Designing a nanobody against CcmG, one trial at a time

The target is CcmG from Candidatus Symbiobacter mobilis, a thioredoxin-like protein of cytochrome c biogenesis. The binding site spans two helices, a short strand and loops near the N-terminus. All structures and effects on binding described here come from computer prediction, and none has been measured in a laboratory.

The target sequence is: MTATAWQSAGQSAAVWRSEDMLGKVWVLHAWASWCAACRQDHDWLMWTLHRESDRPTGLSIIGLDYKDPQGALWLQRAGNPYDVVVTDPTGAMGLQWGLTALPETFVIDASGTIRHHQSGPLTQEIWQNTLLPLIHTLMHSRTGAFTQ

The starting nanobody sequence is: DVQLVESGGGLVQAGGSLRLSCAASGFTFSGNAMYWGRQAPGKGREWVSGINAFGGAKAYASSVKGRFTISRDNAKNTLYLQMNNLKPEDTALYYCVKTTFILSFLGHYLVILMYWGQGTQVTVSS

Here is the predicted structure of the unmutated complex.
């Protein structure tokens, strides 16, 4: 039987690190399957943004699956909007990022600097009015995060 | 053994319709979100549409929105794509897709595996 395995840092056995994103603008979205507010924005992120034309080409969205043993099952059932899912079973990474609640969203520039921190579920309004203009500015710079 | 078998492709004139089917076996179909992708000659794979495990949430690429409809029959383990108002640009090999997640060796991230069938050819003449 033929199945094509397609994608992943895990096929190389490499550990994903935030340093691997240097040179790229990216988004970190902290979530958990047990979080009702996170489930609210998952459908928007997965079925509206991820698959509509509103997502800039080349933008990576990384999921931080916070203290969530059922996260993989949830994504399998509901869909996976993330390019990479980082698991945080102890919550140690969430502490390093300064998480106070879920969901939270961070916009990171090409130098690795956090340029925006959004608390609460993403919506079309937050995306279009707050996140997307910043992301476009950061991505259209000649040197990415470095001002020309 | 995951098996995805696409059918229903063919040659059709522009403006016409086709309905693709994907017969799934070797996994719990009703527990999985499912997707359609396509690959035109000389081009990379393109995401076309997706549907959650229960059929309640659906999404489409902007190039097909309003013309294509994804659906599923969990009792028959079958995924469908109704394609209407077909254009020459829709000419491609169409695949149904499922994803599986495994935990990486050190448990730090999910490894995303995608399974594709052999595909069914859709050719739209002008």
């Amino acid at each position: 039987m033929t199945a094509t395995a397609w994608q992943s840092a895990g096929q190389s056995a490499a550990v994903w690190r935030s340093e691997d994103m240097l040179g790229k603008v990216w988004v970190l979205h902290a979530w958990a399957s047990w979080c009702a507010a996170c489930r609210q924005d998952h459908d928007w992120l997965m079925w509206t943004l991820h698959r509509e034309s509103d997502r800039p080409t080349g933008l990576s969205i990384i999921g931080l699956d916070y203290k969530d043993p059922q996260g993989a099952l949830w994504l399998q059932r509901a869909g996976n909007p993330y390019d990479v899912v980082v698991t945080d079973p102890t919550g140690a990474m969430g502490l390093q990022w300064g998480l106070t609640a879920l969901p939270e969203t961070f916009v990171i520039d090409a130098s690795g600097t956090i340029r925006h921190h959004q608390s609460g579920p993403l919506t079309q309004e937050i995306w279009q009015n707050t996140l997307l203009p910043l992301i476009h500015t950061l991505m259209h710079s000649r040197t990415g995060a470095f001002t020309q | 053994d995951v098996q995805l078998v696409e059918s229903g492709g063919g040659l059709v004139q522009a403006g016409g319709s086709l309905r693709l089917s994907c017969a799934a076996s070797g996994f719990t179909f009703s527990g999985n979100a499912m997707y359609w992708g396509r690959q035109a000659p000389g081009k990379g794979r393109e995401w076309v549409s997706g549907i959650n495990a229960f059929g309640g949430a659906k999404a489409y690429a902007s190039s097909v929105k309003g013309r294509f409809t994804i659906s599923r029959d969990n009792a028959k383990n079958t995924l469908y794509l109704q394609m209407n108002n077909l254009k020459p640009e829709d000419t491609a090999l169409y695949y149904c897709v499922k994803t599986t997640f495994i935990l990486s060796f050190l448990g730090h991230y999910l490894v995303i595996l995608m399974y594709w069938g052999q595909g069914t050819q859709v050719t739209v003449s002008s």

Residues are numbered sequentially along each chain, without an antibody numbering scheme. At the start, the nanobody's CDR1 and CDR2 loops meet the target's helices, around W47 and Q76, while its long CDR3 reaches the strand at V85 and T87. Every substitution is in the nanobody, and each trial is compared with the baseline, the best design so far.

Trial 1 makes Y109R and I112Y in CDR3. The resulting complex is likely looser than the baseline's. The nanobody's Y109 lies against the target's A14 and V15 and hydrogen-bonds to the A14 backbone, while I112 only grazes the surface. Arginine may suit that nonpolar patch poorly, but the variant has no reliable modelled position, and either change could be responsible. Both are dropped.

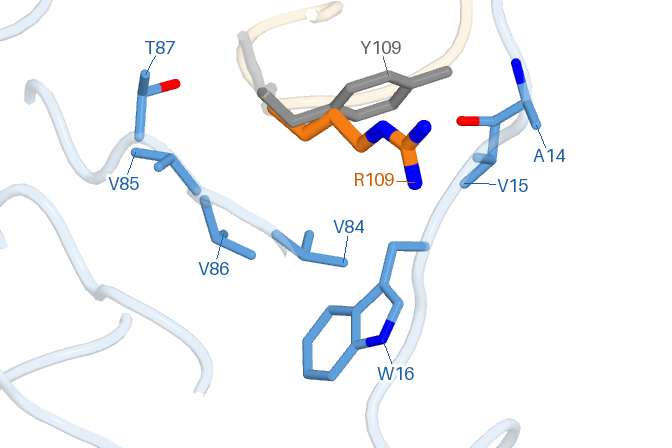
Y109R near the target's A14, V15 and V84 to T87, with the old side chain gray, the new one orange and target residues blue. Throughout, dashed lines are the polar contacts of just the one model drawn; the description keeps to bonds found in a majority of the models.

Trial 2 makes A33P in CDR1. This probably leaves the nanobody binding much less tightly. A33 forms a backbone-to-backbone hydrogen bond with the target's Q76, and with proline the complex can no longer be placed with confidence. Proline has no amide hydrogen to donate and restricts the backbone, either of which could disrupt that bond. Alanine stays.

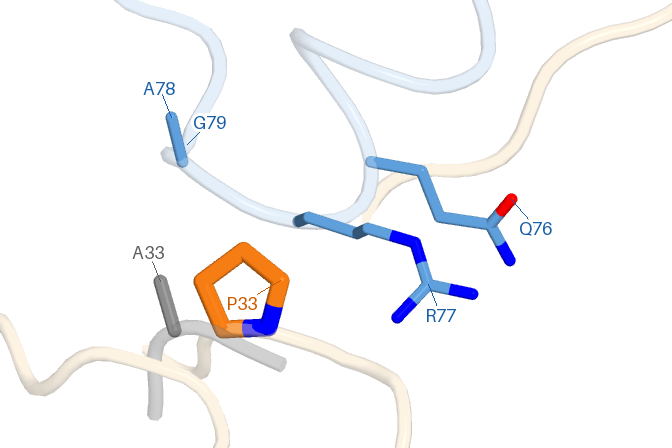
A33P beside the target's Q76 to G79.

Trial 3 makes A59V in CDR2, which is expected to leave binding about as it is. Alanine touches the target's W47 and R51, whereas valine touches M46 and W47 as the nanobody shifts. The nanobody's Y35, N52 and A57 lose contacts, new ones form with the target's H50 and V86, and the nanobody's E46 nears the target's like-charged E52. Gains and losses seem to cancel, so the baseline stands.

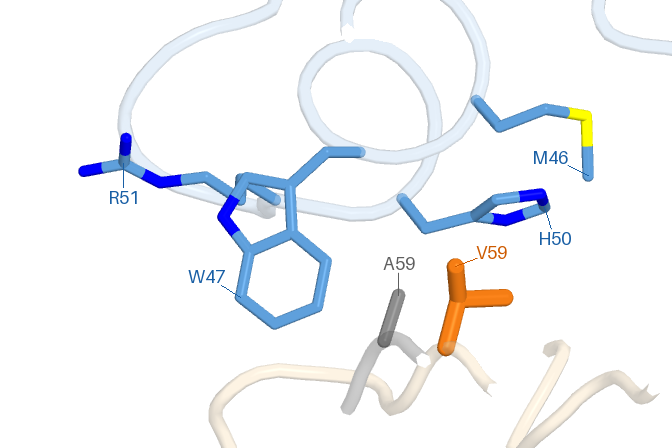
A59V among the target's M46, W47, H50 and R51.

Trial 4 combines Y35D at the end of CDR1, F54S in CDR2 and I112L in CDR3. Relative to the baseline, these greatly weaken the predicted association. The nanobody's Y35 rests on the target's M46, while F54 and I112 make only glancing contact. Putting a charge against methionine is a plausible cost, but no dependable model emerges to single it out. None is kept.

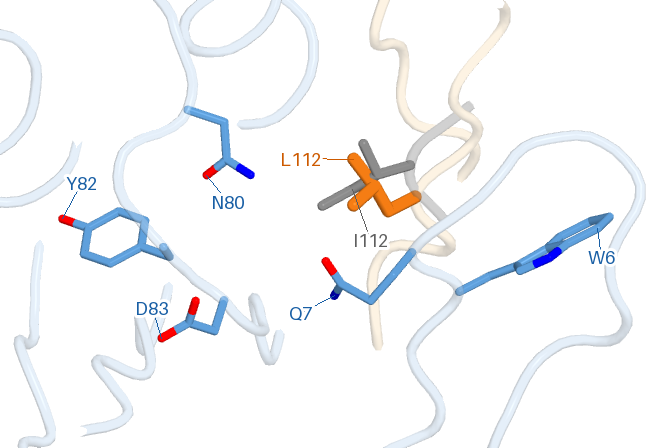
I112L near the target's W6, Q7, N80, Y82 and D83.

Trial 5 makes A59L in CDR2. The complex is likely about as tight as the baseline's. Leucine keeps the contact with the target's W47 and trades R51 for H50. The nanobody shifts again, and its N52, F101 and Y109 each lose a contact. As with valine, extra bulk appears to rearrange the interface without improving it, and alanine remains.

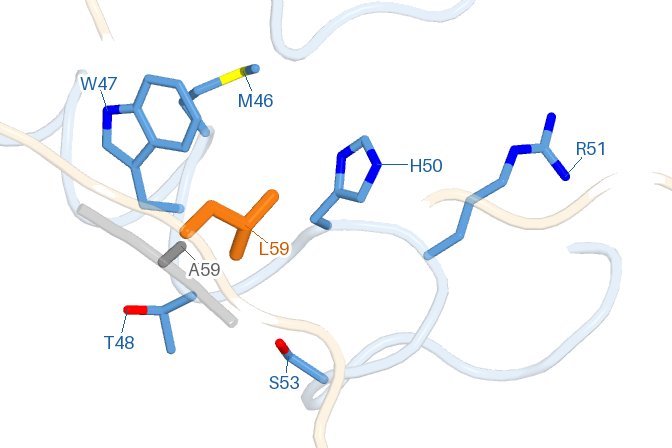
A59L near the target's M46, W47, H50 and R51.

Trial 6 makes F54Y in CDR2, which probably leaves the nanobody binding about as tightly. Both rings just brush the target's R77. The added hydroxyl apparently finds no partner, and the substitution is not adopted.

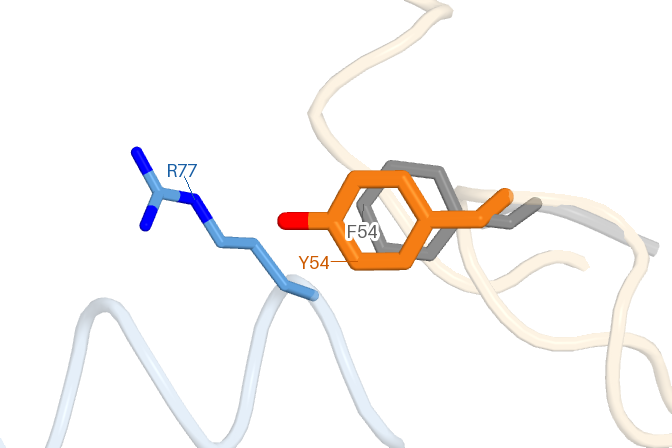
F54Y beside the target's R77.

Trial 7 makes F101T in CDR3. Binding is expected to stay about the same. Phenylalanine covers the target's A72, L75, Q76 and N80, while threonine reaches only A72. Losing so much contact at no evident cost suggests that the ring contributes less than its size implies. The baseline keeps F101.

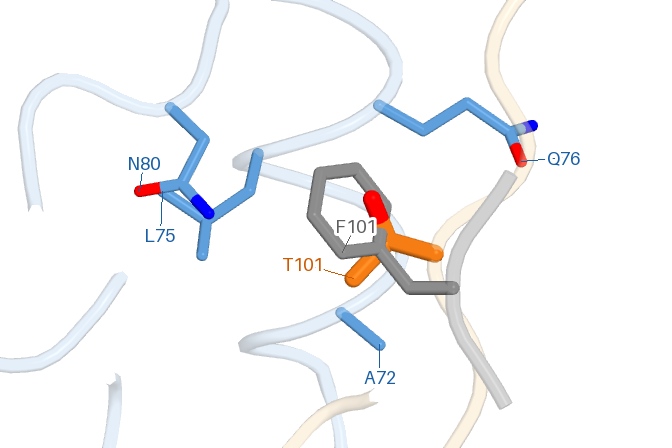
F101T with the target's A72, L75, Q76 and N80.

Trial 8 pairs N52M in CDR2 with I112W in CDR3. The predicted association is far weaker than the baseline's. The nanobody's N52 sits against the target's W47 and A78, and I112 lies at the fringe near S8 and N80. Both replacements are larger and may crowd the interface, though the modelled complex is too uncertain to show it. Both are discarded.

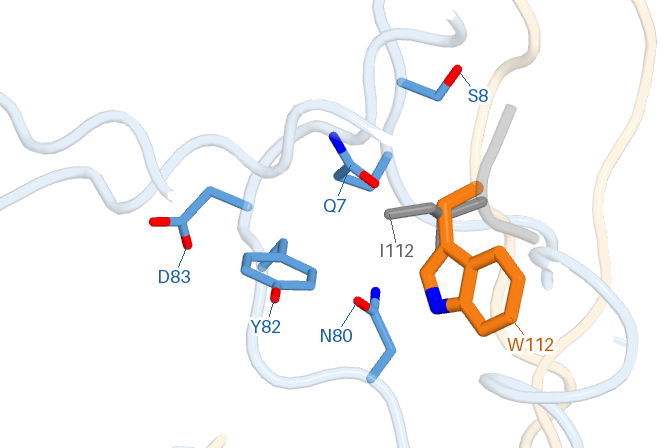
I112W laid onto the baseline's pose, near the target's Q7, S8, N80, Y82 and D83.

Trial 9 makes I51F in CDR2 with G107V and L110M in CDR3. This complex is likely much looser than the baseline's. The nanobody's I51 scarcely meets the target's W47, but G107 hydrogen-bonds through its backbone to T87. L110 pairs its backbone with the target's V85 and nestles against A72, V85 and T87. The changes may disturb how CDR3 lies along the strand, but the variant cannot be positioned reliably and the cause stays open. The baseline is unchanged.

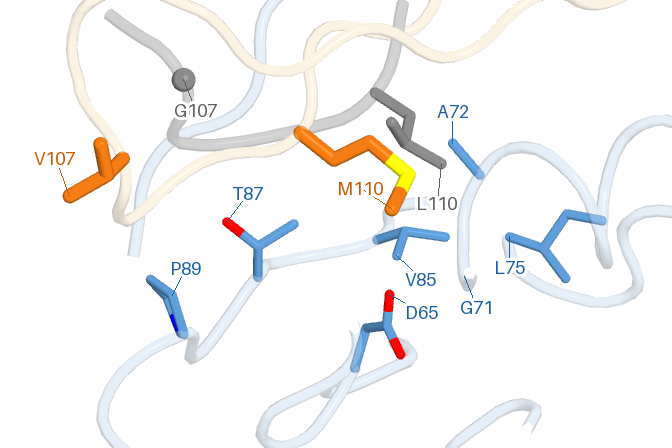
L110M and G107V near the target's A72, L75, V85 and T87.

Trial 10 makes L103F, L110F and L113E, all in CDR3. They probably leave the nanobody binding less tightly. L103 only skims the target's T87, and L113 its A5 and Q11, so L110 is the one closely engaged residue replaced. A rigid ring may fit poorly between the target's A72 and the strand, though no trustworthy structure confirms this. All three leucines stay.

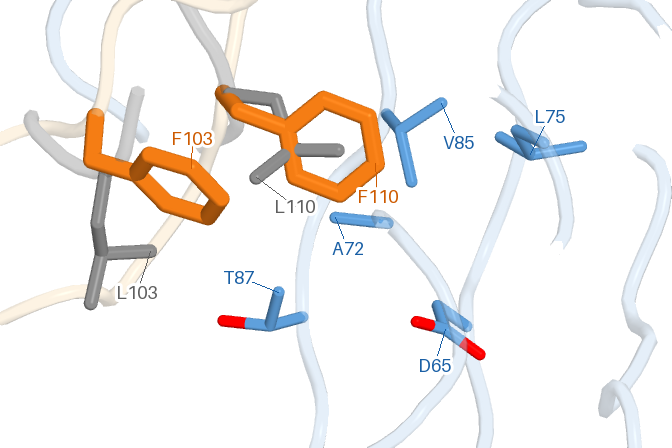
L110F and L103F near the target's D65, A72, L75, V85 and T87.

Trial 11 combines N32G in CDR1, N52D in CDR2 and H108Q in CDR3. The set is expected to weaken binding greatly. In the baseline, N32 touches the target's Q76, N52 touches W47 and A78, and H108 forms backbone hydrogen bonds with T87. With three parts of the interface altered and no clear binding geometry afterward, the loss cannot be assigned to one change. The set is dropped.

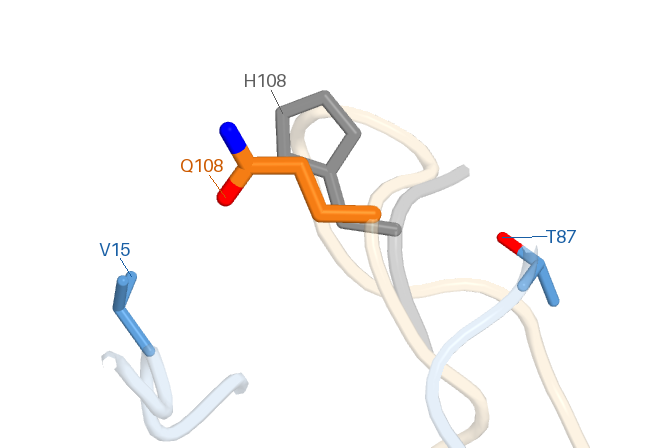
H108Q near the target's V15 and T87.

Trial 12 makes N32I in CDR1. Relative to the baseline, it sharply weakens the predicted association. Asparagine lies against the target's Q76, and with isoleucine the model finds no convincing arrangement. A branched, nonpolar side chain may suit this polar neighbour poorly, or may distort the backbone at the adjacent A33. N32 is retained.

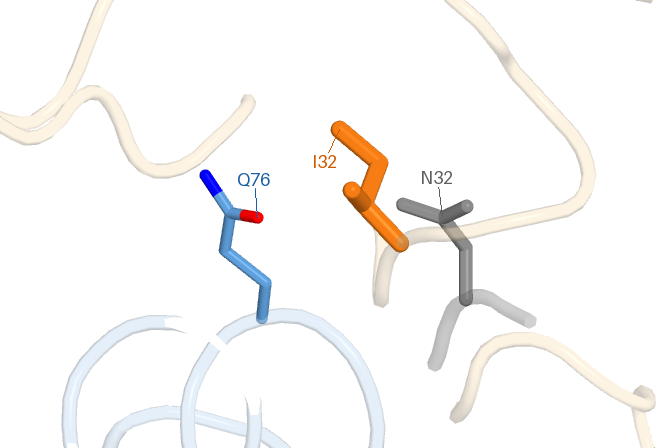
N32I beside the target's Q76.

Trial 13 makes N32H in CDR1, G50L at the start of CDR2 and F101D in CDR3. The complex is likely looser than the baseline's, and its geometry is uncertain. The changes replace the asparagine beside the target's Q76, add bulk where glycine hardly reaches the target's W47, and bring a charge toward its nonpolar A72 and L75. Any of these could be costly, although the set does fit a preference for asparagine at 32. None is carried forward.

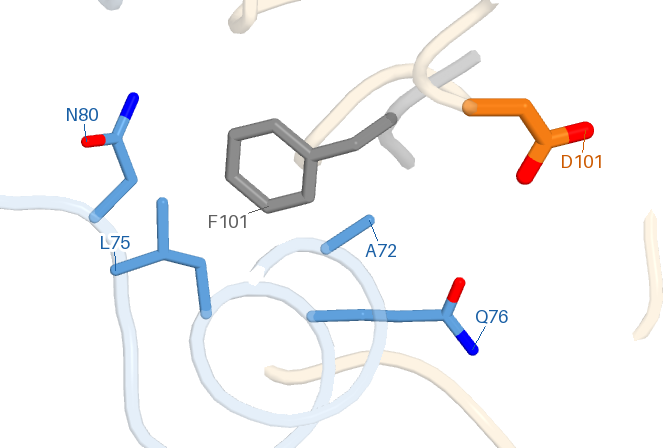
F101D with the target's A72, L75, Q76 and N80.

Trial 14 pairs G31D in CDR1 with H108N in CDR3. Together they probably leave the nanobody binding much more tightly. Glycine hardly engages the target, whereas D31 lies against the target's R77, forms a salt bridge with it and makes a backbone hydrogen bond to Q76. N108 keeps the backbone pairing with the target's T87 and adds contact with V15. The nanobody's Y35 and F54 also gain contacts, with the target's W47 and W74 respectively. The charge pairing is an appealing explanation, but neither substitution is tested alone. This design becomes the baseline.

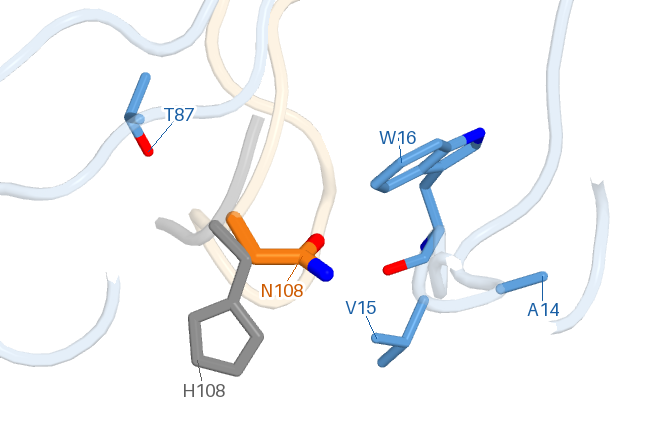
H108N with the target's A14, V15, W16 and T87.

Trial 15 makes Y109I in CDR3, which is expected to improve binding. Tyrosine's hydrogen bond to the target's A14 backbone gives way to isoleucine's contacts with Q11 and V84. The nanobody's N108 now bonds to the A14 backbone and gains a bond to T87 as G107 loses one, while T100 bonds to the target's Q76. A compact hydrophobic side chain seems to fit beside the strand and let the loop settle. The substitution joins the baseline.

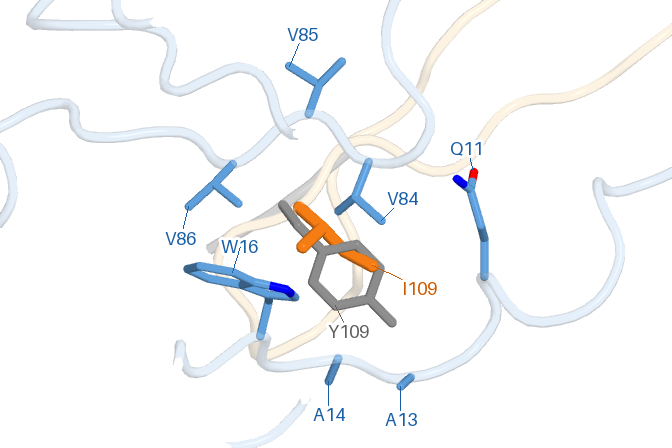
Y109I among the target's Q11, A14, W16 and V84.

Trial 16 makes F101L, I112A and M114Y in CDR3. Relative to the baseline, they strengthen the predicted association. L101 keeps contact with the target's L75 and exchanges Q76 and N80 for A72, a nonpolar pairing that should suit leucine. Yet A112 loses isoleucine's backbone bond to the target's S8, and Y114 only grazes W6, where methionine had both close contact and a backbone bond. The nanobody's D31 gains contact with the target's L73, but it and T100 lose their bonds to Q76. These contacts do not explain the gain, and no single change can be credited. All three enter the baseline.

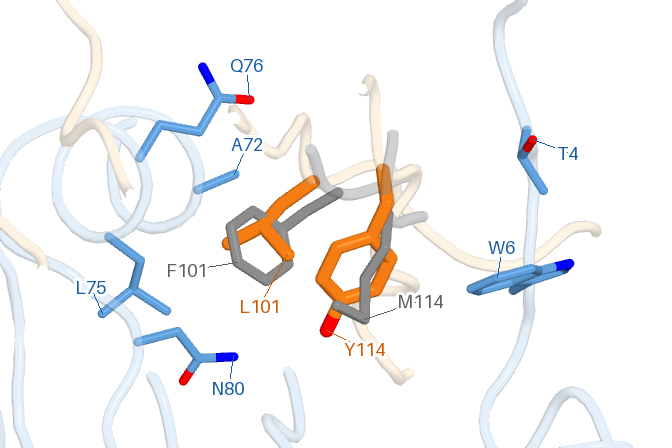
F101L and M114Y with the target's T4, W6, A72, L75, Q76 and N80.

Trial 17 makes A57V in CDR2 with L103S and F105Y in CDR3. The complex is likely much looser than the baseline's. V57 touches the target's D43 and W47 just as alanine does, and position 105 still only brushes A14, but serine gives up leucine's contact with T87. The nanobody's N52 also loses the target's W47 and A78, and A59 loses R51. Valine may push CDR2 away, or serine may leave CDR3 less supported. The set is dropped.

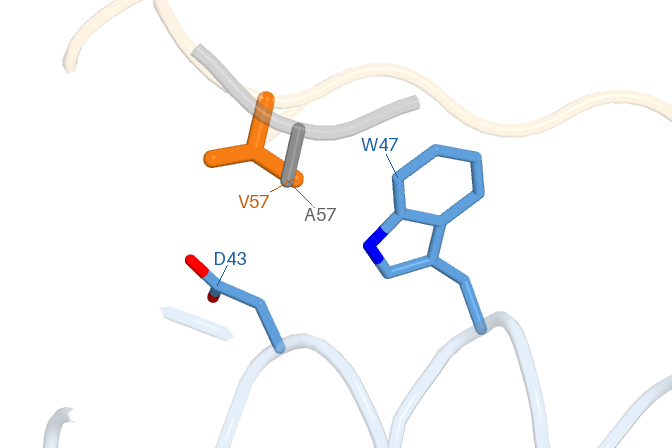
A57V beside the target's D43 and W47.

Trial 18 makes T100D in CDR3, which probably leaves the nanobody binding about as tightly. Aspartate sits more closely against the target's Q76 than threonine does, but gains no hydrogen bond or salt bridge. The extra contact may only offset the cost of partly shielding a charge from water. Threonine stays.

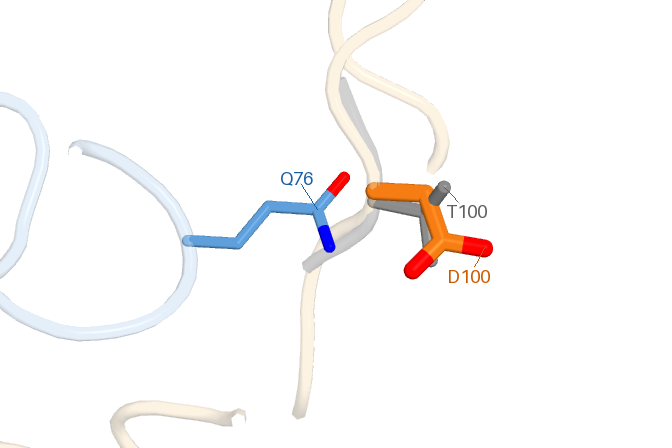
T100D beside the target's Q76.

The best design overall comes from trial 16 and carries G31D, F101L, H108N, Y109I, I112A and M114Y. Its interface is modelled with confidence, and it is predicted to bind much more tightly than the starting nanobody.

Its sequence is: DVQLVESGGGLVQAGGSLRLSCAASGFTFSDNAMYWGRQAPGKGREWVSGINAFGGAKAYASSVKGRFTISRDNAKNTLYLQMNNLKPEDTALYYCVKTTLILSFLGNILVALYYWGQGTQVTVSS

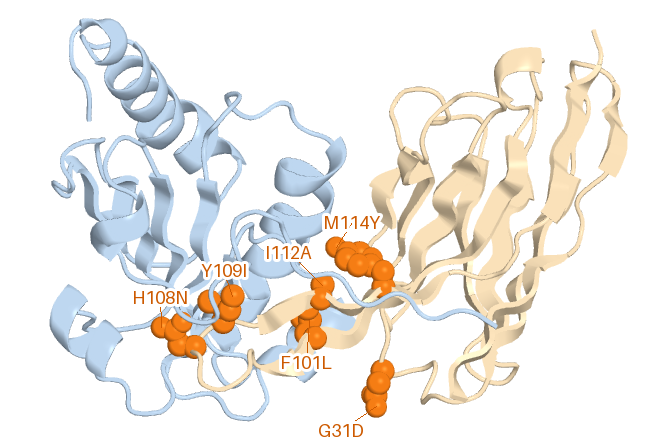
The whole final complex, with the target pale blue, the nanobody pale orange and the side chains that differ from the start as orange spheres.

The predictions favor a binder that grips the target's helices and strand together. At the helix bearing Q76 and R77, they favor an acidic residue at nanobody position 31 facing the arginine, asparagine at 32, and alanines at 33 and 53 making backbone hydrogen bonds. Around the target's W47, they favor keeping the nanobody's Y35, N52 and A57, and more bulk at 59 brings no benefit. Along the strand, the favored CDR3 pairs its backbone with the target's V85 and T87 through L110 and N108, with isoleucine at 109 against V84 and leucine at 103 against T87. Position 101 needs no aromatic ring, and leucine serves against the target's A72 and L75.

The clearest things to avoid are proline at 33 and isoleucine at 32, each predicted to be very costly alone. Charges at 35, 101 or 109, replacements for N52 or L110, and large aromatics at 112 also appear only in designs predicted to bind less well. Those always came with other changes, so they are weaker warnings.